How do you get a nanobody to settle on a patch where greasy side chains sit among arginines, lysine and glutamates? Covering nonpolar surface is generally favorable, but stripping water from the neighboring charges has a cost. That is the problem posed by this site on a chromosomal replication initiator DnaA C-terminal domain-containing protein from a Desulfobacteraceae bacterium.

The target sequence is: MERRYQLEAMGYDFNTIVERISRIFKIAVKYILSPGKQPERVTARSVLAYWAVRELGISGTNIGKRLRISQSAVSRAVQRGEQLVSEHRLFLYDTRNA

The starting nanobody is: QVQLQESGGGLVQAGGSLRLSCAASGTIFSIYFIGWYRQAPGKERELVAGIILGVRTIYADSVKGRFTISRDNAKNTVYLQMNSLKPEDTAVYYCAVGSPNGSPSVESADYWGQGTQVTVSS

Modelled complex:
Amino acid sequence: MERRYQLEAMGYDFNTIVERISRIFKIAVKYILSPGKQPERVTARSVLAYWAVRELGISGTNIGKRLRISQSAVSRAVQRGEQLVSEHRLFLYDTRNA
Amino acid sequence: QVQLQESGGGLVQAGGSLRLSCAASGTIFSIYFIGWYRQAPGKERELVAGIILGVRTIYADSVKGRFTISRDNAKNTVYLQMNSLKPEDTAVYYCAVGSPNGSPSVESADYWGQGTQVTVSS
Repeated sequence: MERRYQLEAMGYDFNTIVERISRIFKIAVKYILSPGKQPERVTARSVLAYWAVRELGISGTNIGKRLRISQSAVSRAVQRGEQLVSEHRLFLYDTRNA
Repeated sequence: QVQLQESGGGLVQAGGSLRLSCAASGTIFSIYFIGWYRQAPGKERELVAGIILGVRTIYADSVKGRFTISRDNAKNTVYLQMNSLKPEDTAVYYCAVGSPNGSPSVESADYWGQGTQVTVSS
């Protein structure tokens, strides 16, 4: 069974992962979703792009539209997000609410 | 294993300043959350300031504008600059590191320092 179908069955979608990231970084959802150069925003958006594309299977084109960035920027964000999640052992699901 | 060592506490008059240091051994400061907490007599330990994933700083409302957290990656050290100190800032200050897989909190801290006393006289 593909992981994304398991996550969908558990109720995970774009909105739940944005809320999860908002709690991890202690920044507002609107701040994450708007463009900007602040390090905490760029880092949060990278994790979001990674989880959305690689875990939920949302297309890079869809994520680019949602975040208002190019497909090449999405690809770089996904790569950076993968490194961040791996290095810091971030979990998509919120273990404190499980 | 991670060891955290605080220094820089002491006695200071109201309105004065102190800089606390937290030196880490055997750890990587960029892993998750590192923060300063304090515990006044008869009160629960509370978060004062922290750095999330090396990029996001947060502060308790009671210290905003007066305290500044910063880090020196080369020295594996985090600092808390405390200005305009008040008697109610009197507490034992602790450095701690933990996972941000929930909200940063006392419960999410994995490793603690021994604490350093800050006493602000009126």

All structures and binding outcomes here are computational estimates, and none has been measured. Numbering runs sequentially along each chain, with no antibody scheme. Each variant is made from and compared with the parent sequence, meaning the best design so far.

The first substitution is Leu53→Thr in the binder's CDR2. The starting nanobody has no reliable placement on the target, so the leucine has no assignable partners. Computed binding goes down. Threonine is smaller and more polar, but with the variant also unplaced, there is no structural explanation.

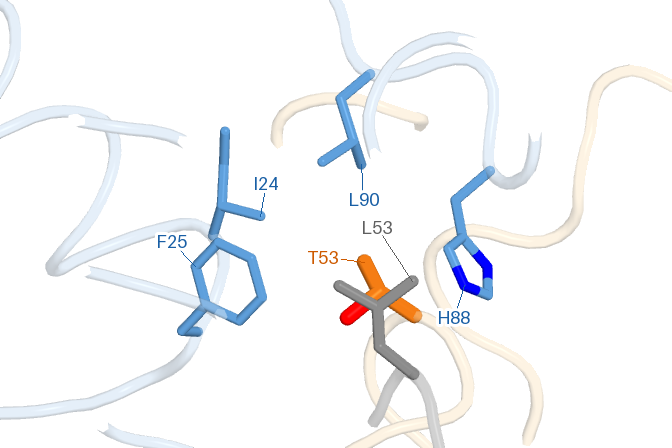
Leu53→Thr with target Ile24, Phe25, His88 and Leu90, showing the old side chain in gray, the new one in orange and target residues in blue. These views use one predicted model apiece and draw its polar contacts as dashes; the text goes by what most predictions agree on, which may be fewer bonds.

Arg56→Asn removes a positive charge from CDR2, again at a position with unknown partners. The variant underperforms in silico. Its binding geometry stays uncertain, so contacts cannot say why.

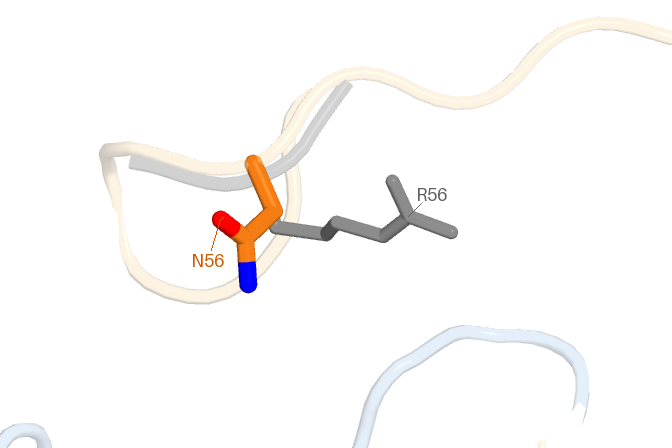
Arg56→Asn, with no target residue near enough to draw.

Asn101→Phe swaps a CDR3 amide, whose contacts are likewise undefined, for an aromatic ring. It comes out behind in the prediction. The added hydrophobic surface brings no dependable docking.

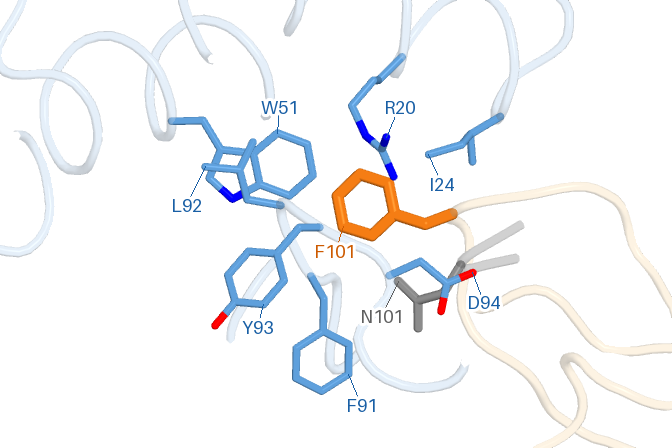
Asn101→Phe with target residues including Arg20, Ile24, Trp51 and Phe91.

Val106→Leu lengthens a CDR3 side chain with no established partner by one carbon. Computed binding goes up, and Leu106 joins the parent sequence. The nanobody now takes a credible position, with Leu106 against target Lys26. The extra reach plausibly lets it cover the hydrocarbon stem of that lysine.

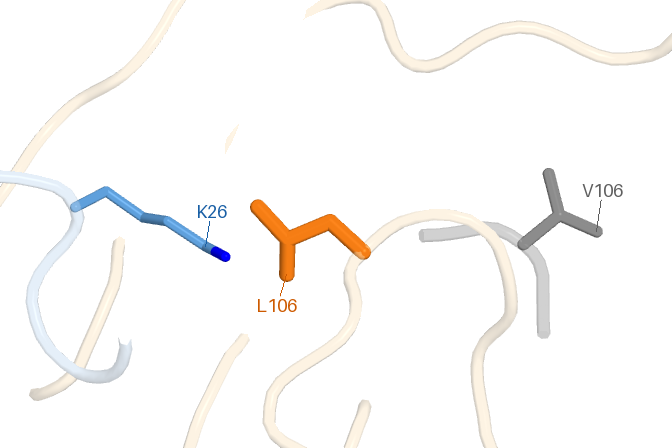
Val106→Leu with target Lys26.

Val55→Ser changes a CDR2 residue that rests against target Phe25, Pro39 and Glu40. The modelled interaction gets much weaker, and the complex is no longer well defined. A small hydroxyl side chain is probably a poor replacement for valine's methyl groups beside the phenylalanine and proline rings.

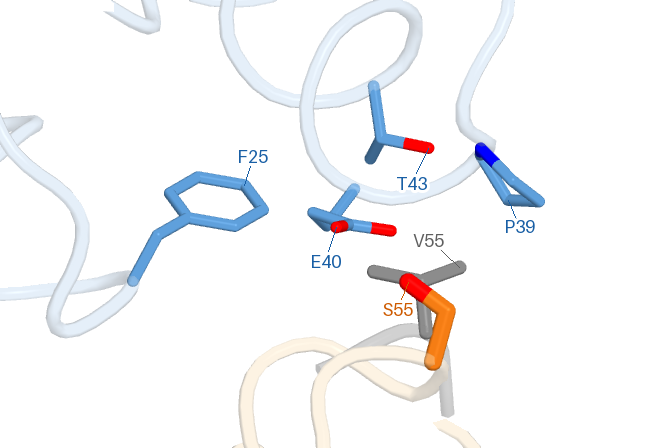
Val55→Ser with target Phe25, Pro39, Glu40 and Thr43.

Ser103→Ile enlarges a CDR3 residue that only grazes target Asp94 and Arg96. This variant is expected to be a weaker binder. It cannot be placed reliably, perhaps because a branched hydrocarbon suits this charged edge less well than serine does.

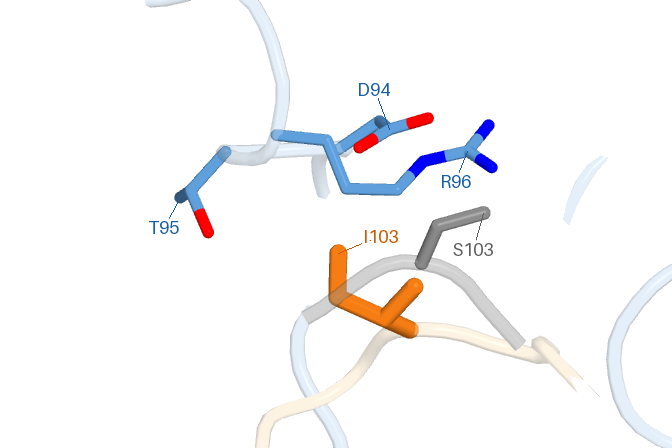
Ser103→Ile with target Asp94, Thr95 and Arg96.

Asn101→Met replaces a residue whose backbone now hydrogen-bonds to target Thr95. Computed binding drops sharply, leaving no trustworthy arrangement. Methionine has the same backbone groups, so that bond alone does not explain the loss. The asparagine may help shape the loop.

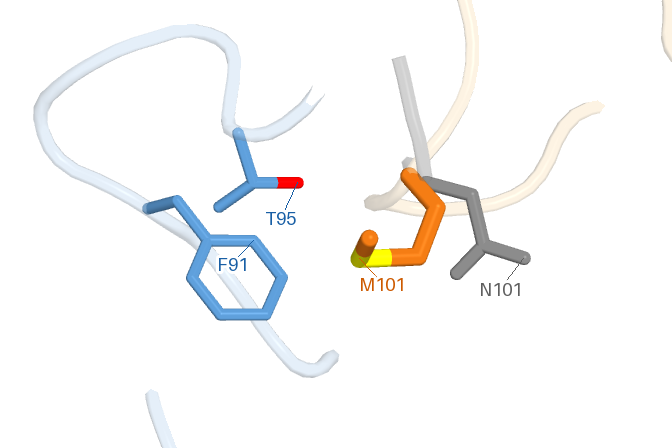
Asn101→Met with target Phe91 and Thr95.

Pro104→Ser removes a ring from CDR3, at a position whose backbone hydrogen-bonds to target Lys26. The prediction is essentially unchanged, and the parent sequence keeps proline. Serine preserves the backbone bond and adds contact with target Arg23, which suggests the ring is dispensable.

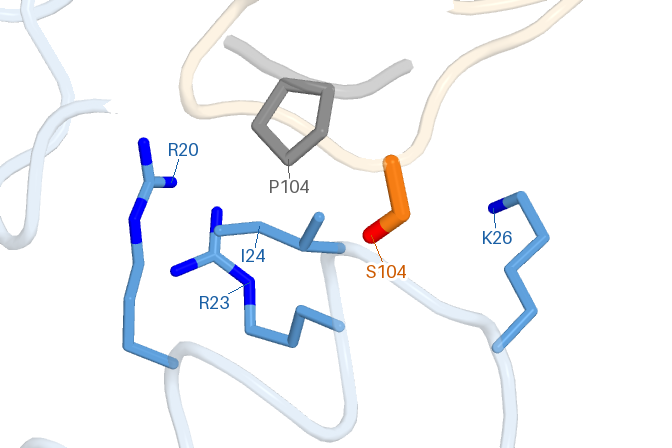
Pro104→Ser with target Arg20, Arg23, Ile24 and Lys26.

Leu53→Pro alters a leucine now nestled against target Phe25, His88 and Leu90. The variant comes out far behind in the prediction and has no clear binding mode. Proline probably gives up much of that nonpolar contact, and it may also distort the CDR2 backbone.

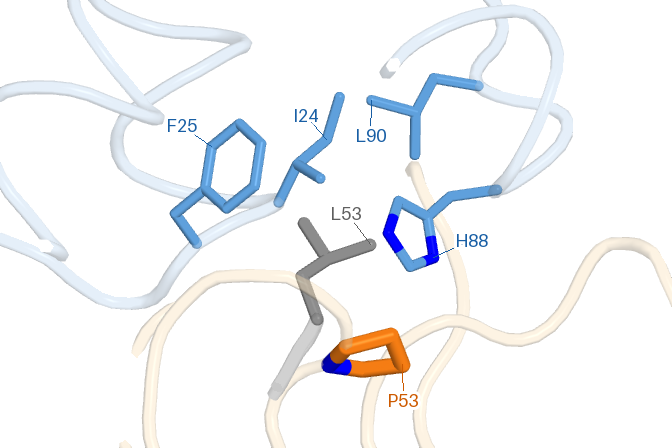
Leu53→Pro with target Ile24, Phe25, His88 and Leu90.

Pro100→Leu changes a CDR3 residue lying against target Arg89 and Leu90. It underperforms badly in silico. With the docking now uncertain, I can only guess that leucine's branched shape fits poorly here, with no polar group to compensate.

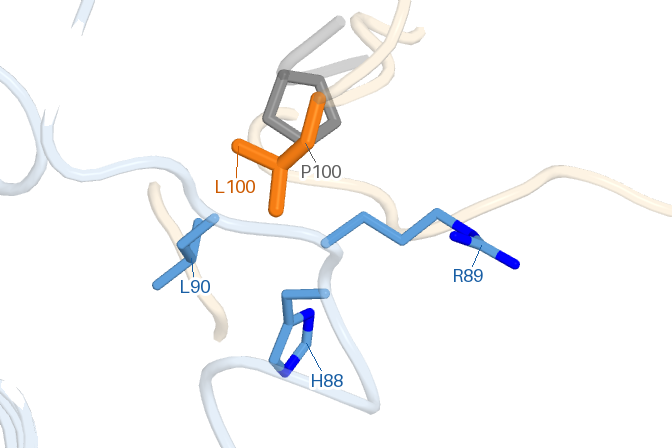
Pro100→Leu with target His88, Arg89 and Leu90.

Gly102→Leu adds a side chain where CDR3 skims target Arg20, Asp94, Thr95 and Arg96. The modelled interaction gets weaker, and the placement becomes unreliable. The loop may need glycine's conformational freedom, or there may be little room for bulk.

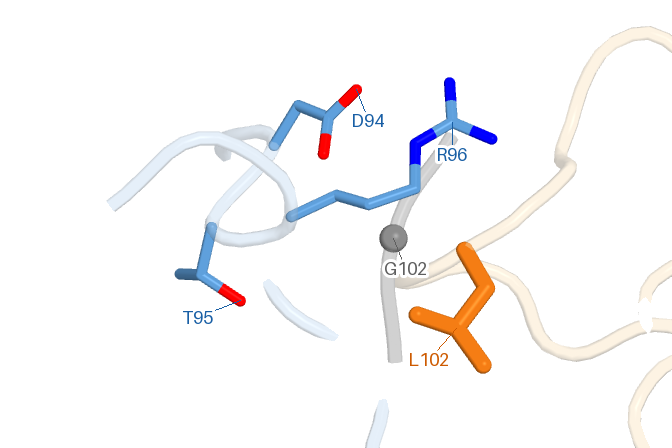
Gly102→Leu with target Asp94, Thr95 and Arg96.

Pro100→Tyr replaces the proline touching target Arg89 and Leu90 with a phenolic side chain. It outperforms in silico and is carried forward alongside Leu106. Tyr100 lies against target Ile24, Leu90 and Phe91, and hydrogen-bonds to target Arg20 and the Phe91 backbone. The backbone of binder Gly102 also gains a bond to Arg20. Since leucine did poorly here, the benefit probably comes from pairing a flat ring with hydrogen bonding, more than from greasiness alone.

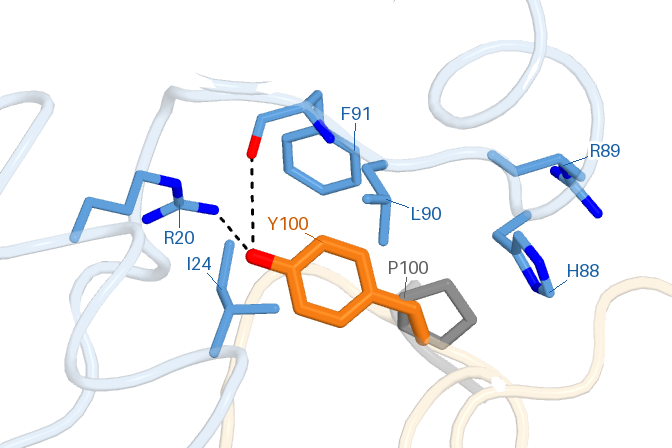
Pro100→Tyr with target Arg20, Ile24 and His88 through Phe91.

Asn101→Tyr changes the next binder residue, which in this parent sequence only brushes target Phe91 and Thr95. The variant is expected to be a much weaker binder, and no convincing complex forms. Phenylalanine, methionine and tyrosine have all lost to asparagine, suggesting that the loop prefers something compact and polar here.

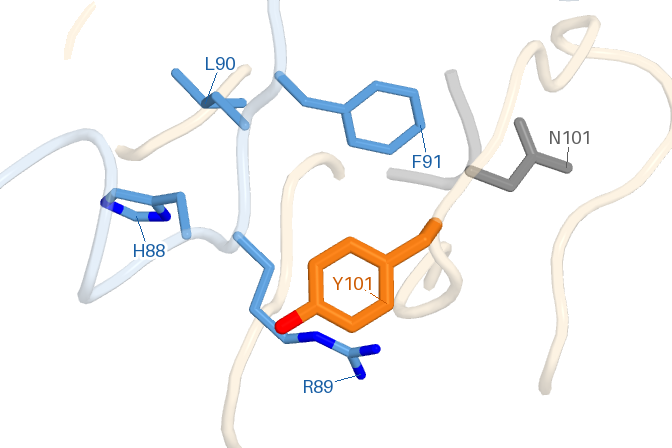
Asn101→Tyr with target His88, Arg89, Leu90 and Phe91.

Pro104→Asp introduces a negative charge where proline now touches target Arg23 and keeps its backbone bond to target Lys26. Computed binding goes up substantially, and Asp104 enters the parent sequence. It retains both contacts and forms salt bridges with Arg23 and Lys26, although binder Gly102 loses its bond to target Arg20. Serine was neutral here in an earlier parent sequence, so charge pairing is the likely source of the gain.

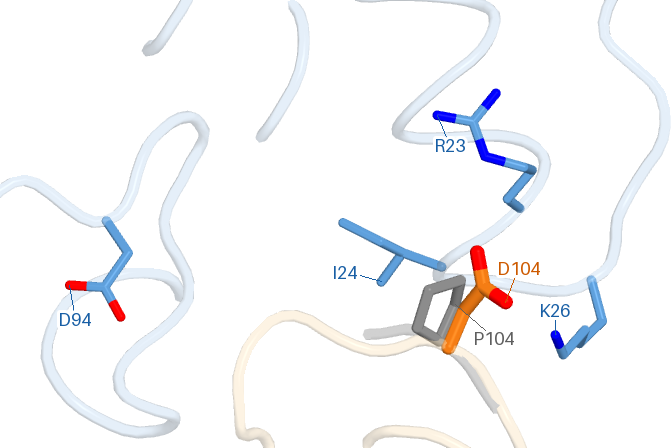
Pro104→Asp with target Arg23, Ile24, Lys26 and Asp94.

Arg56→Trp replaces an arginine that hydrogen-bonds to the backbone of target Lys26 and leans on target Ile27 and Glu40. The modelled interaction gets far weaker, with no secure orientation. A rigid indole presumably cannot reproduce the reach of arginine's flexible chain and hydrogen-bonding tip, and the shorter asparagine tried earlier would lack it too.

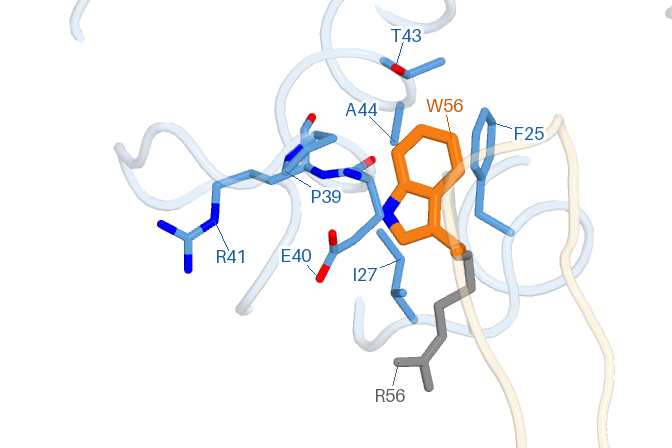
Arg56→Trp with target residues including Phe25, Ile27, Pro39 and Glu40.

Gly102→Arg puts a long cation where glycine makes glancing contact with target Arg20 and Phe91. It comes out behind in the prediction. On the target, the arginine forms a salt bridge with Asp94, bonds to the Tyr93 backbone and lies along Asp94 through Arg96. However, it also sits near the positive Arg20, while binder Tyr100 loses its bond to target Phe91 and binder Asp104 its salt bridge with target Lys26. Those costs apparently outweigh the new contacts.

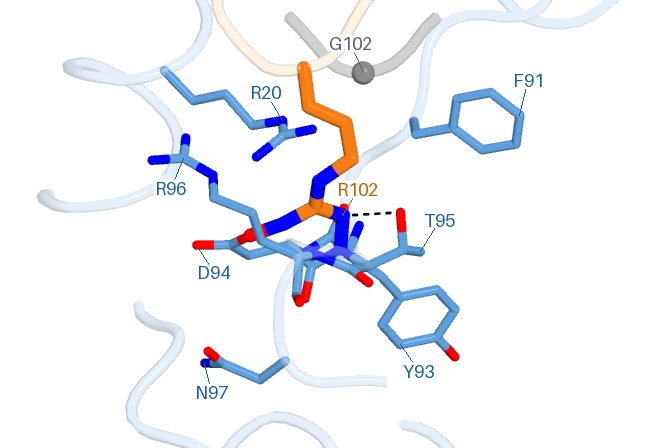
Gly102→Arg with target Arg20, Phe91 and Tyr93 through Asn97.

Tyr32→Phe removes the hydroxyl from a CDR1 residue that sits against target Ile24 and hydrogen-bonds to its backbone. Computed binding falls steeply, and the nanobody loses its defined position. Because the ring is retained, the hydroxyl's hydrogen bond is probably an important anchor.

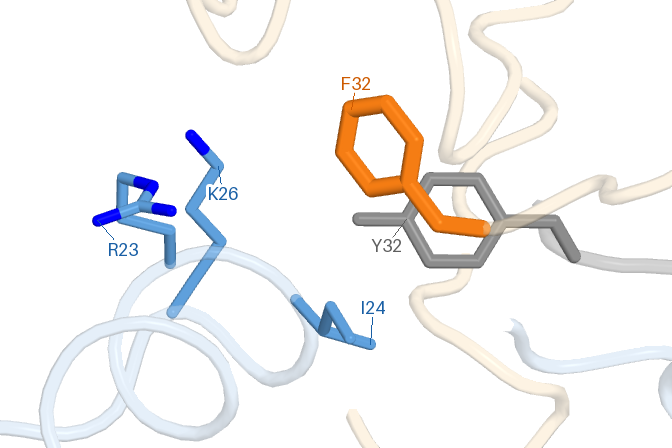
Tyr32→Phe with target Arg23, Ile24 and Lys26.

Asp104→Gln exchanges the carboxylate paired with target Arg23 and Lys26 for a longer, neutral amide. The variant underperforms by a wide margin in silico, and its geometry is unresolved. Glutamine cannot form salt bridges, which supports the charge explanation, though its extra length may also matter.

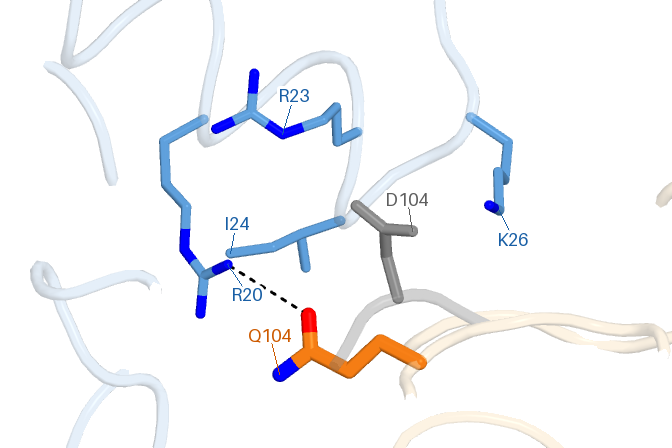
Asp104→Gln with target Arg20, Arg23, Ile24 and Lys26.

The best design overall carries Val106→Leu, Pro100→Tyr and Pro104→Asp, all in CDR3. It is expected to be a much stronger binder than the start, although confidence in its modelled interface is only moderate.

Its sequence is: QVQLQESGGGLVQAGGSLRLSCAASGTIFSIYFIGWYRQAPGKERELVAGIILGVRTIYADSVKGRFTISRDNAKNTVYLQMNSLKPEDTAVYYCAVGSYNGSDSLESADYWGQGTQVTVSS

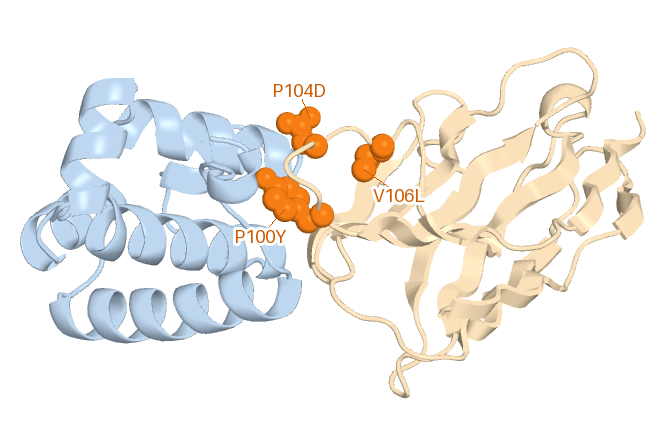
The whole final complex, with the target in pale blue, the binder in pale orange and side chains that differ from the start as orange spheres.

For this target, the predictions favor a CDR3 with tyrosine at 100 to cover target Ile24, Leu90 and Phe91 while hydrogen bonding, aspartate at 104 to pair with target Arg23 and Lys26, and leucine at 106 to rest on that same lysine. They also favor keeping the binder's Tyr32 with its hydroxyl, the nonpolar Leu53 and Val55 around target Phe25, and the long Arg56 that reaches the target backbone.

The changes they discourage are small polar residues at binder positions 53 and 55, proline at 53, asparagine or tryptophan at 56, leucine at 100 and loss of the charge at 104. They also favor leaving the binder's Asn101, Gly102 and Ser103 small: that stretch makes little contact with the target, yet every bulkier replacement tried there lowers computed binding.